Designing a minibinder against the immunity protein Imm1

The site on Imm1, an immunity protein from Actinopolyspora, poses a mixed chemical problem. It offers a beta strand whose backbone needs hydrogen-bond partners, a few hydrophobic side chains to cover, and several arginines and lysines interspersed with acidic residues. A binder has to accommodate all of these at once.

Target sequence, possibly a single domain of the protein: MTIRAKHFEFEPDSTVTKNLHESTLATGSDVETFLARLLDPNANEAILTHESRPTKQHPLTGRTPPDHSLRIAVAGGYGYAEYTGPGHWCQAVGDPASPEYHTSRSETMRAGNGLSFPTLTRLVTEFLETGELPQLVTWREQADPSVTHPS

Starting binder, 80 residues: MKEYKLFLAEFDEDEFDISDSDALDTFYADDLSSAISDMAVFVKKNGLKDEGEYALKSKNDLGDTVYSFVRLEDGFLSLQ

Predicted complex (target, then binder):
Amino acid sequence: MTIRAKHFEFEPDSTVTKNLHESTLATGSDVETFLARLLDPNANEAILTHESRPTKQHPLTGRTPPDHSLRIAVAGGYGYAEYTGPGHWCQAVGDPASPEYHTSRSETMRAGNGLSFPTLTRLVTEFLETGELPQLVTWREQADPSVTHPS
Amino acid sequence: MKEYKLFLAEFDEDEFDISDSDALDTFYADDLSSAISDMAVFVKKNGLKDEGEYALKSKNDLGDTVYSFVRLEDGFLSLQ
């Protein structure tokens, strides 16, 4: 029913160097408004988790990471999506003309994986509605799904 | 007046939730700039040093939780 979204916004010439925003997206309108914020050149990629999905650890410990993430980046007129979860480490396939994009964490969104902004919006809205890997687009697996996140 | 909770910032902030029980102090101020002034006083009085960035937790007008990462300048803390 809801997505928890986290992203940084930078203020490179002030005492406040960056702001970490935590947003709750409950509707398609919330998704649209949120993704428009990522168009700000000072906004970094976002990490989205669906709050209906299980966590990896017992919730009573106070730190229970989600079993998945949907990483969203907007750059150069394109939207990129990377999903990591049980059995998946994959990137959405998009416009063949879209360039390679390097995230702030040095992860590569491959050339050809950039989506139009309307398609990105529909992808995240499907994620909100289902909590599962969106079916709207084709996905390319990056590695054997048994492998954990590279770091 | 708004509530600002002060935390020692983690370098890898996008992977963790910060528990309110980890707050170093709580300030009540009219705006972020005033809360930063309160933070600077608290840090100086308690002999805290550059062991990492500090974060002030608050709510914005949209109801989002915001962690503002702060480095003090010009005579309050060493520049980072």
């Amino acid at each position: 029913m809801t997505i928890r979204a986290k992203h940084f916004e930078f203020e490179p010439d002030s005492t406040v160097t960056k702001n970490l925003h935590e947003s709750t997206l409950a509707t398609g309108s919330d998704v649209e408004t949120f993704l428009a914020r990522l168009l700000d050149p000072n906004a970094n990629e976002a990490i989205l988790t669906h709050e209906s999905r299980p966590t990896k650890q017992h919730p009573l410990t106070g730190r229970t990471p989600p079993d998945h993430s949907l990483r969203i980046a907007v750059a150069g007129g394109y939207g990129y999506a990377e999903y990591t979860g049980p059995g998946h480490w994959c990137q959405a396939v998009g416009d063949p003309a879209s360039p390679e994009y390097h995230t702030s964490r040095s992860e590569t969104m491959r050339a050809g994986n950039g989506l139009s902004f309307p398609t990105l919006t529909r992808l995240v809205t499907e994620f909100l509605e289902t909590g599962e890997l969106p079916q709207l687009v084709t996905w390319r697996e990056q590695a054997d799904p048994s492998v954990t996140h590279p770091s | 007046m708004k509530e600002y909770k002060l935390f020692l910032a983690e370098f890898d902030e996008d992977e963790f939730d910060i528990s309110d029980s980890d707050a170093l102090d709580t300030f009540y101020a009219d705006d972020l700039s005033s809360a930063i002034s309160d933070m600077a006083v608290f840090v100086k009085k308690n002999g805290l040093k550059d062991e990492g960035e500090y974060a002030l937790k608050s709510k914005n007008d949209l109801g989002d939780t915001v962690y503002s990462f702060v480095r003090l300048e010009d005579g309050f803390l060493s520049l980072q």

All structures and outcomes here are computed predictions about the interface, and none is a measurement. Each variant is made from the running best and compared with it.

The first variant changes glutamate 53 to aspartate, aspartate 64 to phenylalanine and serine 68 to aspartate. Glu53 forms a salt bridge with target Lys18, Asp64 forms one with target Arg37 beside Ser23, and Ser68 hydrogen-bonds to target Asn19. Together, the substitutions are expected to lower affinity sharply. No reliable complex emerges, perhaps because several polar contacts are disturbed at once.

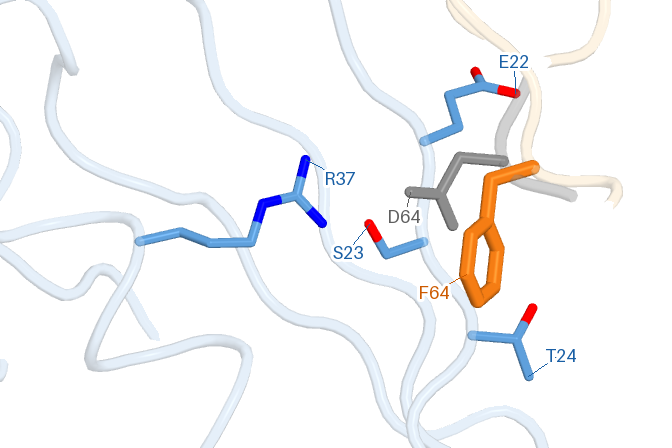
Aspartate 64 to phenylalanine, overlaid on the earlier pose near target Ser23 and Arg37, with the old side chain gray, the new one orange and target residues blue. Throughout, dashed lines are the polar contacts of just the one model drawn; the description keeps to bonds found in a majority of the models.

Next come phenylalanine 16 to glycine, threonine 26 to glutamate and tyrosine 67 to tryptophan. Phe16 grazes target Lys6, Thr26 has no lasting contact, and Tyr67 lies against target Leu20 and Glu22, pairing its backbone with Leu20. This variant is predicted to lose affinity. Its placement is uncertain; glycine may loosen the loop, or tryptophan may fit the strand poorly.

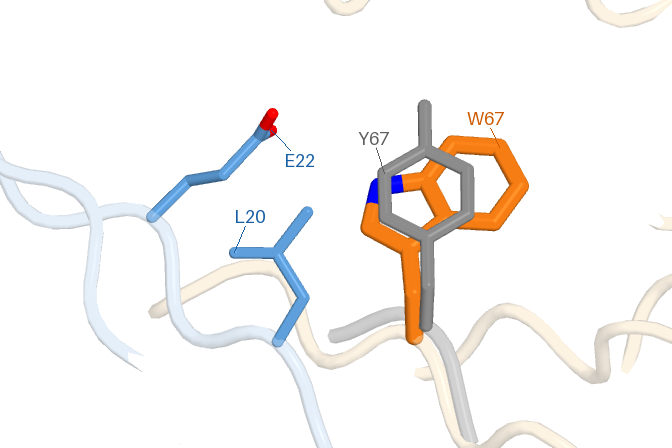
Tyrosine 67 to tryptophan, with target Leu20 and Glu22.

Another variant takes valine 66 to glycine and glutamate 73 to leucine. Val66 rests on target Asn19 and His21, while Glu73 has no steady partner. The mutant should bind much less avidly than the running best. Its docking is unresolved, plausibly because glycine removes packing and favors a strand far less than valine does.

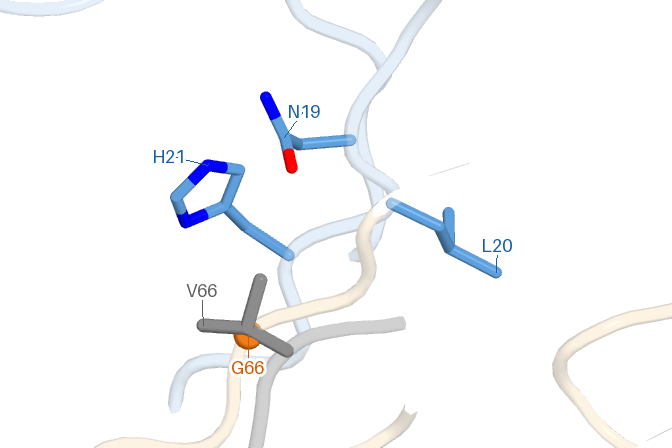
Valine 66 to glycine, overlaid on the earlier pose beside target Asn19 and His21.

Let's talk about lysine 5 to isoleucine, leucine 6 to phenylalanine and alanine 55 to phenylalanine, all at strand positions without steady target contact. They are predicted to hurt binding badly. Contacts cannot explain this, though the added bulk might distort the binder's fold.

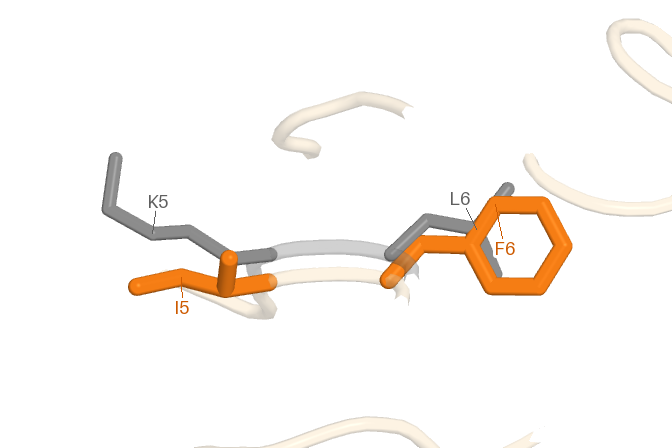
Lysine 5 to isoleucine and leucine 6 to phenylalanine, overlaid on the earlier pose, with no target residue close enough to draw.

Now phenylalanine 69 goes to tyrosine and leucine 72 to glutamine. Phe69 nestles against target Phe8 and Lys18 and pairs its backbone with Thr17 and Lys18; Leu72 makes no regular contact. The pair is expected to lower affinity greatly. No dependable pose remains. The added hydroxyl may suit that hydrophobic contact poorly, but losing Leu72 could also matter.

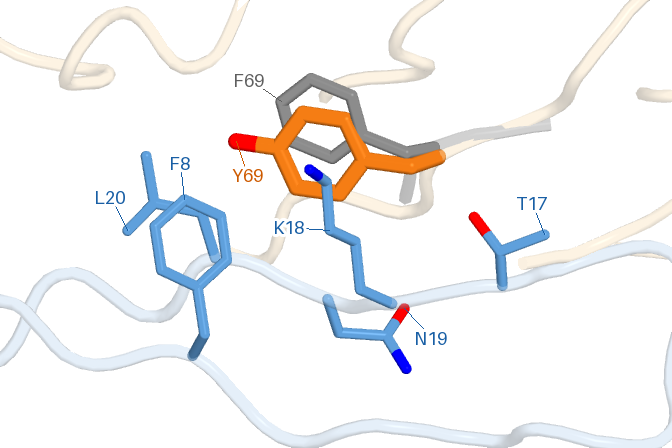
Phenylalanine 69 to tyrosine, overlaid on the earlier pose by target Phe8, Thr17 and Lys18.

Consider aspartate 14 to tyrosine with tyrosine 67 to lysine. Asp14 forms a salt bridge with target Arg105, and Tyr67 covers target Leu20. This variant loses much of its predicted affinity. The model cannot settle its position, possibly because a ring fits the loop badly or lysine covers Leu20 poorly.

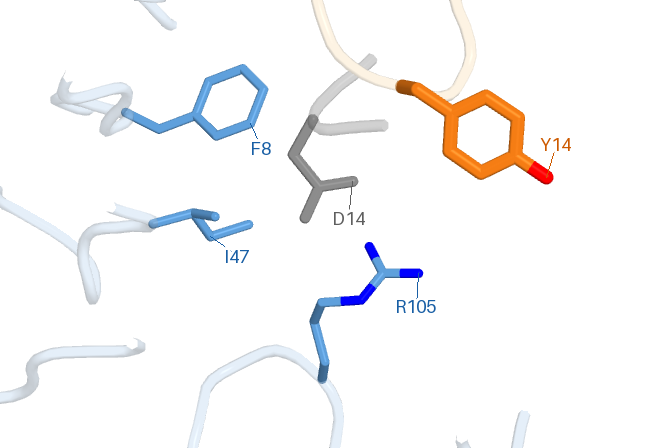
Aspartate 14 to tyrosine, overlaid on the earlier pose near target Phe8, Ile47 and Arg105.

Then there is isoleucine 36 to alanine with valine 66 to histidine. Ile36, in the helix, brushes target Thr15 and Val16, and Val66 contacts target Asn19 and His21. The mutant should bind far less avidly than the running best. It has no trustworthy pose. As with glycine, losing valine's branched shape may matter, although alanine could also loosen the binder's core.

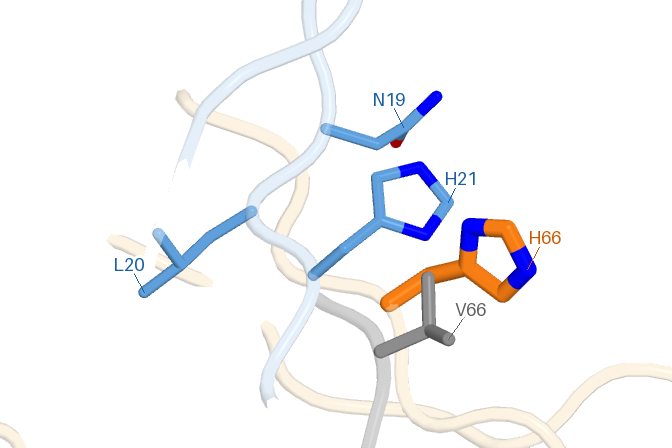
Valine 66 to histidine, with target Asn19, Leu20 and His21.

Let's look at glutamate 53 to proline alone, at the strand position that pairs its charge with target Lys18. It is predicted to hurt binding severely. No convincing complex forms. Proline cannot make the salt bridge and lacks a backbone amide hydrogen, so it probably disrupts the binder's sheet too.

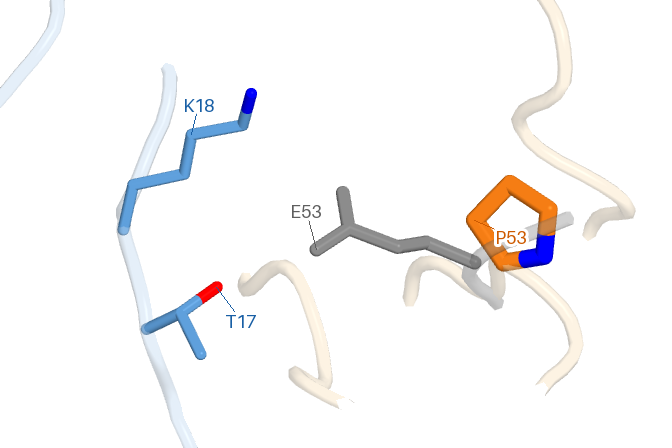
Glutamate 53 to proline, overlaid on the earlier pose by target Thr17 and Lys18.

Another single substitution is valine 70 to isoleucine. Val70 makes only glancing contact with target Thr15 and Val16. The change is expected to raise affinity, and it becomes the running best. Ile70 touches the same residues just as lightly, so the contacts offer no explanation. Its extra carbon may improve local packing while preserving a branched, strand-friendly shape.

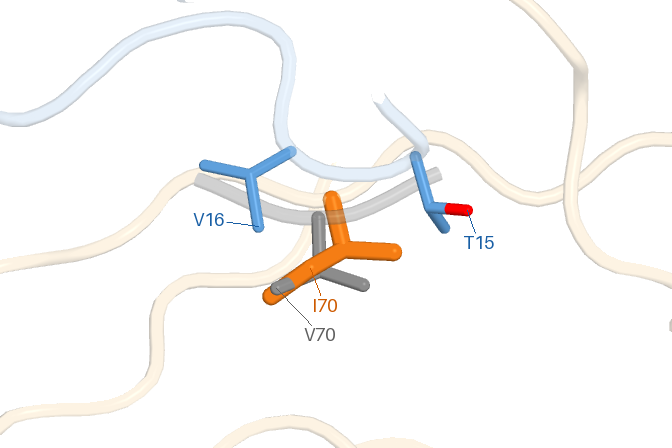
Valine 70 to isoleucine, with target Thr15 and Val16.

With Ile70 in place, glutamate 13 goes to lysine, phenylalanine 69 to alanine and serine 78 to phenylalanine. Glu13 contacts target Phe8 and bridges to Lys18, Phe69 leans on those same residues, and Ser78 skims target Thr15. This variant suffers a large predicted loss of affinity. It cannot be placed reliably; charge reversal and removal of the ring are both plausible causes.

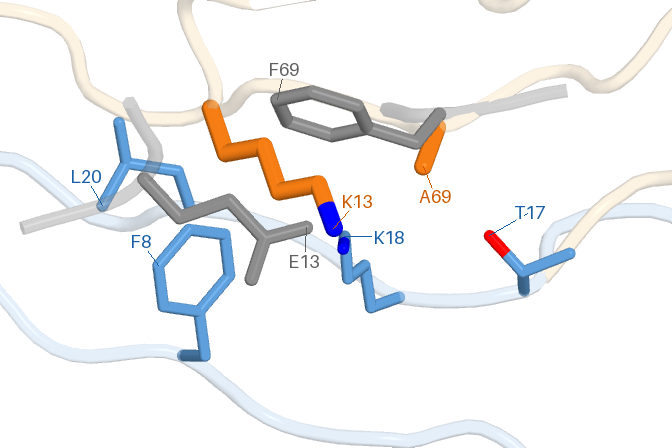
Phenylalanine 69 to alanine and glutamate 13 to lysine, overlaid on the earlier pose near target Phe8 and Lys18.

Take leucine 32 to methionine with aspartate 64 to glutamate. Leu32 just reaches target Val16, while Asp64 sits against target Ser23 and pairs with Arg37. The mutant should bind much less avidly than the running best. Its pose is uncertain. Glutamate keeps the charge, so length may matter here, unless methionine is responsible.

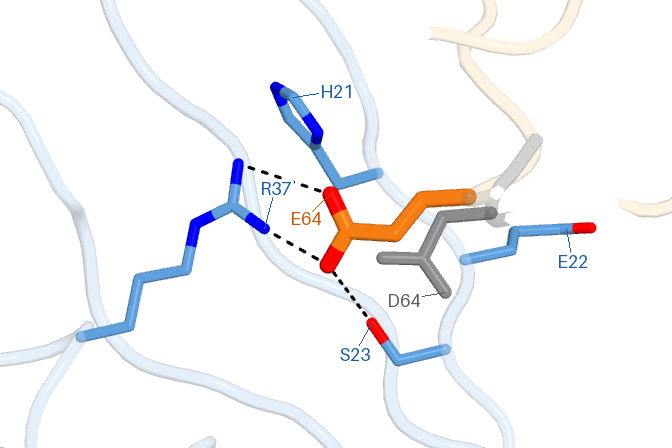
Aspartate 64 to glutamate, with target Ser23 and Arg37.

Let's talk about aspartate 14 to tryptophan and serine 68 to aspartate, whose original side chains engage target Arg105 and Asn19, respectively. The combination is predicted to hurt binding heavily. No firm pose results. It echoes earlier variants with a ring at 14 or a charge at 68, though neither is tested alone.

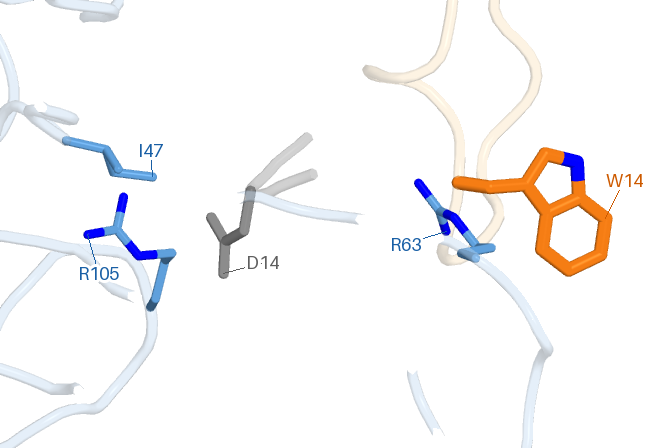
Aspartate 14 to tryptophan, overlaid on the earlier pose near target Ile47, Arg63 and Arg105.

Next, aspartate 14 goes to glutamate and leucine 79 to proline. Asp14 pairs with target Arg105, and Leu79 has no steady contact. The pair is expected to raise affinity, and both substitutions carry forward. Glu14 keeps Arg105 and adds packing with target Ile47 and a salt bridge to Arg71, though it approaches the like-charged Glu107. Pro79 grazes target Thr17, Leu32 settles onto target Val16, and Glu53 loses a hydrogen bond to Thr17. The longer reach at 14 may help, but proline's share is unknown.

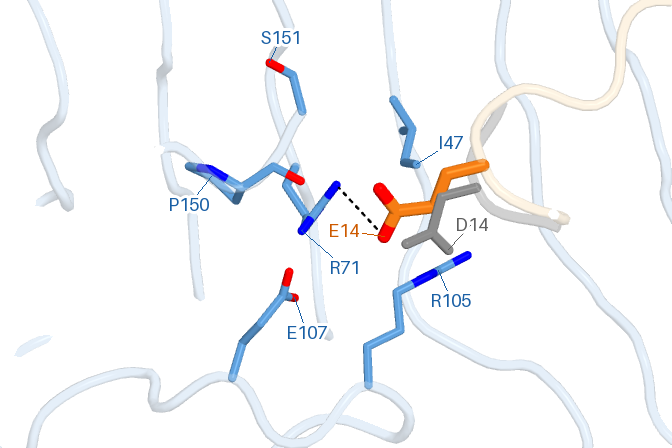
Aspartate 14 to glutamate, with target Ile47, Arg71, Arg105 and Glu107.

Now try phenylalanine 16 to methionine, where the ring currently lies on target Leu20. This variant roughly keeps its predicted affinity, and the running best retains phenylalanine. Met16 contacts target Lys6, Phe8, Leu20 and Ile47, with a backbone hydrogen bond to Lys6. Elsewhere, Glu13 and Glu53 gain hydrogen bonds to target Arg105 and Thr17, respectively. The added contacts bring no clear benefit, suggesting that either large hydrophobic side chain serves.

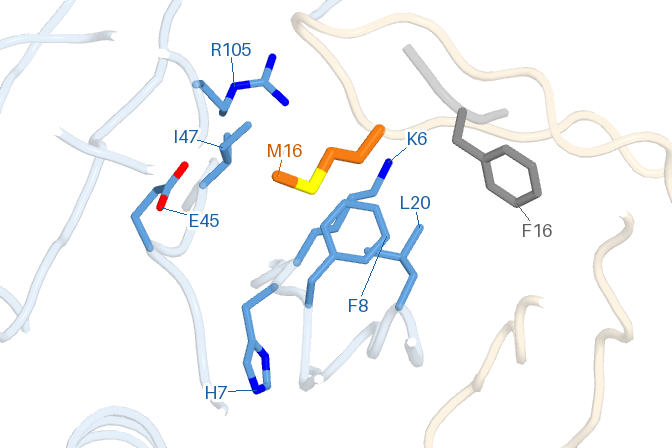
Phenylalanine 16 to methionine, with target Lys6, Phe8, Leu20 and Ile47.

Another combination is glutamate 14 to glutamine, glutamate 15 to aspartate and leucine 62 to glutamine. Glu14 bridges target Arg71 and Arg105 near Glu107, while Glu15 and Leu62 lightly touch target Arg63 and Arg37, respectively. The mutant should bind more avidly than the running best, and takes its place.

Gln14 still lies against target Ile47 and Arg105, shedding both the salt bridges and the likely repulsion from Glu107. Asp15 gains a salt bridge to target Arg63 and a backbone hydrogen bond to Lys6, while Gln62 makes no steady contact. Binder Asp12 now engages target Phe8 and Arg105, Glu13 reaches target Lys6, and Phe16 leaves target Leu20. The loop seems to distribute its charges better, though no single substitution can be credited.

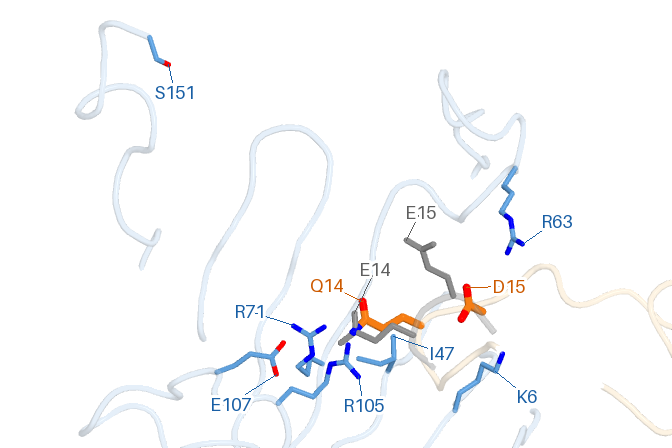
Glutamate 14 to glutamine and glutamate 15 to aspartate, with target Lys6, Ile47, Arg63, Arg105 and Glu107.

Let's turn to glutamate 13 to aspartate, glutamate 53 to alanine and aspartate 64 to glutamate. Glu13 lies against target Lys6, Phe8 and Ile47 and bridges to Arg105, close to the acidic Glu45. Glu53 only skims target Thr17 and Lys18, and Asp64 holds target Ser23 and Arg37. The set is predicted to hurt binding substantially. No credible pose survives. Side-chain length at 13 or 64 may matter, as may losing Glu53.

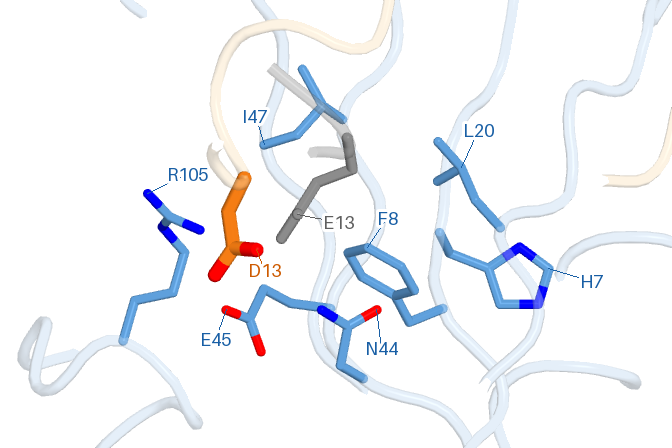
Glutamate 13 to aspartate, overlaid on the earlier pose near target Phe8, Glu45, Ile47 and Arg105.

The best design overall carries Gln14, Asp15, Gln62, Ile70 and Pro79. It is predicted to bind far better than the starting binder, with a confidently modelled interface.

Final sequence: MKEYKLFLAEFDEQDFDISDSDALDTFYADDLSSAISDMAVFVKKNGLKDEGEYALKSKNDQGDTVYSFIRLEDGFLSPQ

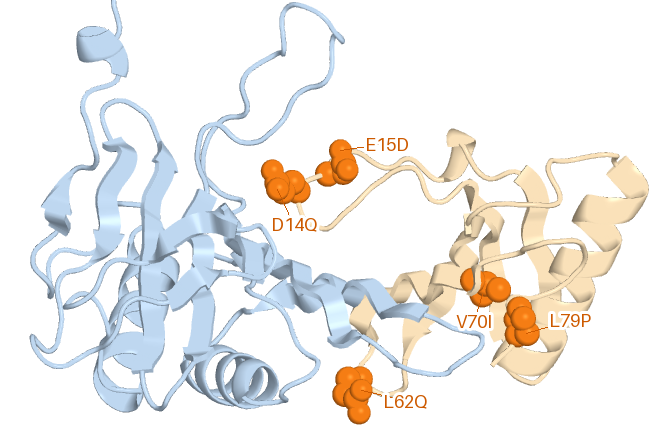
The final complex, with the target pale blue, the binder pale orange and side chains that differ from the start as orange spheres.

For this target, the predictions favor a binder strand whose residues 65, 67 and 69 pair their backbones with target Glu22, Leu20, Lys18 and Thr17. Along it, they favor a short acid at 64 for target Arg37, valine at 66, a small neutral hydrogen-bonder at 68 for target Asn19, and isoleucine at 70. Tyr67 covers target Leu20 and Phe69 meets target Phe8, while the helix's Leu32 and Ile36 cover target Val16 and Thr15.

They also favor an acidic loop, with binder Asp12 and Glu13 facing target Arg105, and Asp15 and Asp17 facing target Arg63. Position 14 appears to want glutamine-like reach toward target Ile47 without needing a charge, and 16 accepts phenylalanine or methionine. Avoid proline at 53. On weaker evidence, since these were only tried in combination, also avoid rings at 14, a positive charge at 13, glycine at 16 or 66, longer side chains at 64, an acid at 68, replacing Tyr67 or Phe69, and extra bulk in strands away from the interface.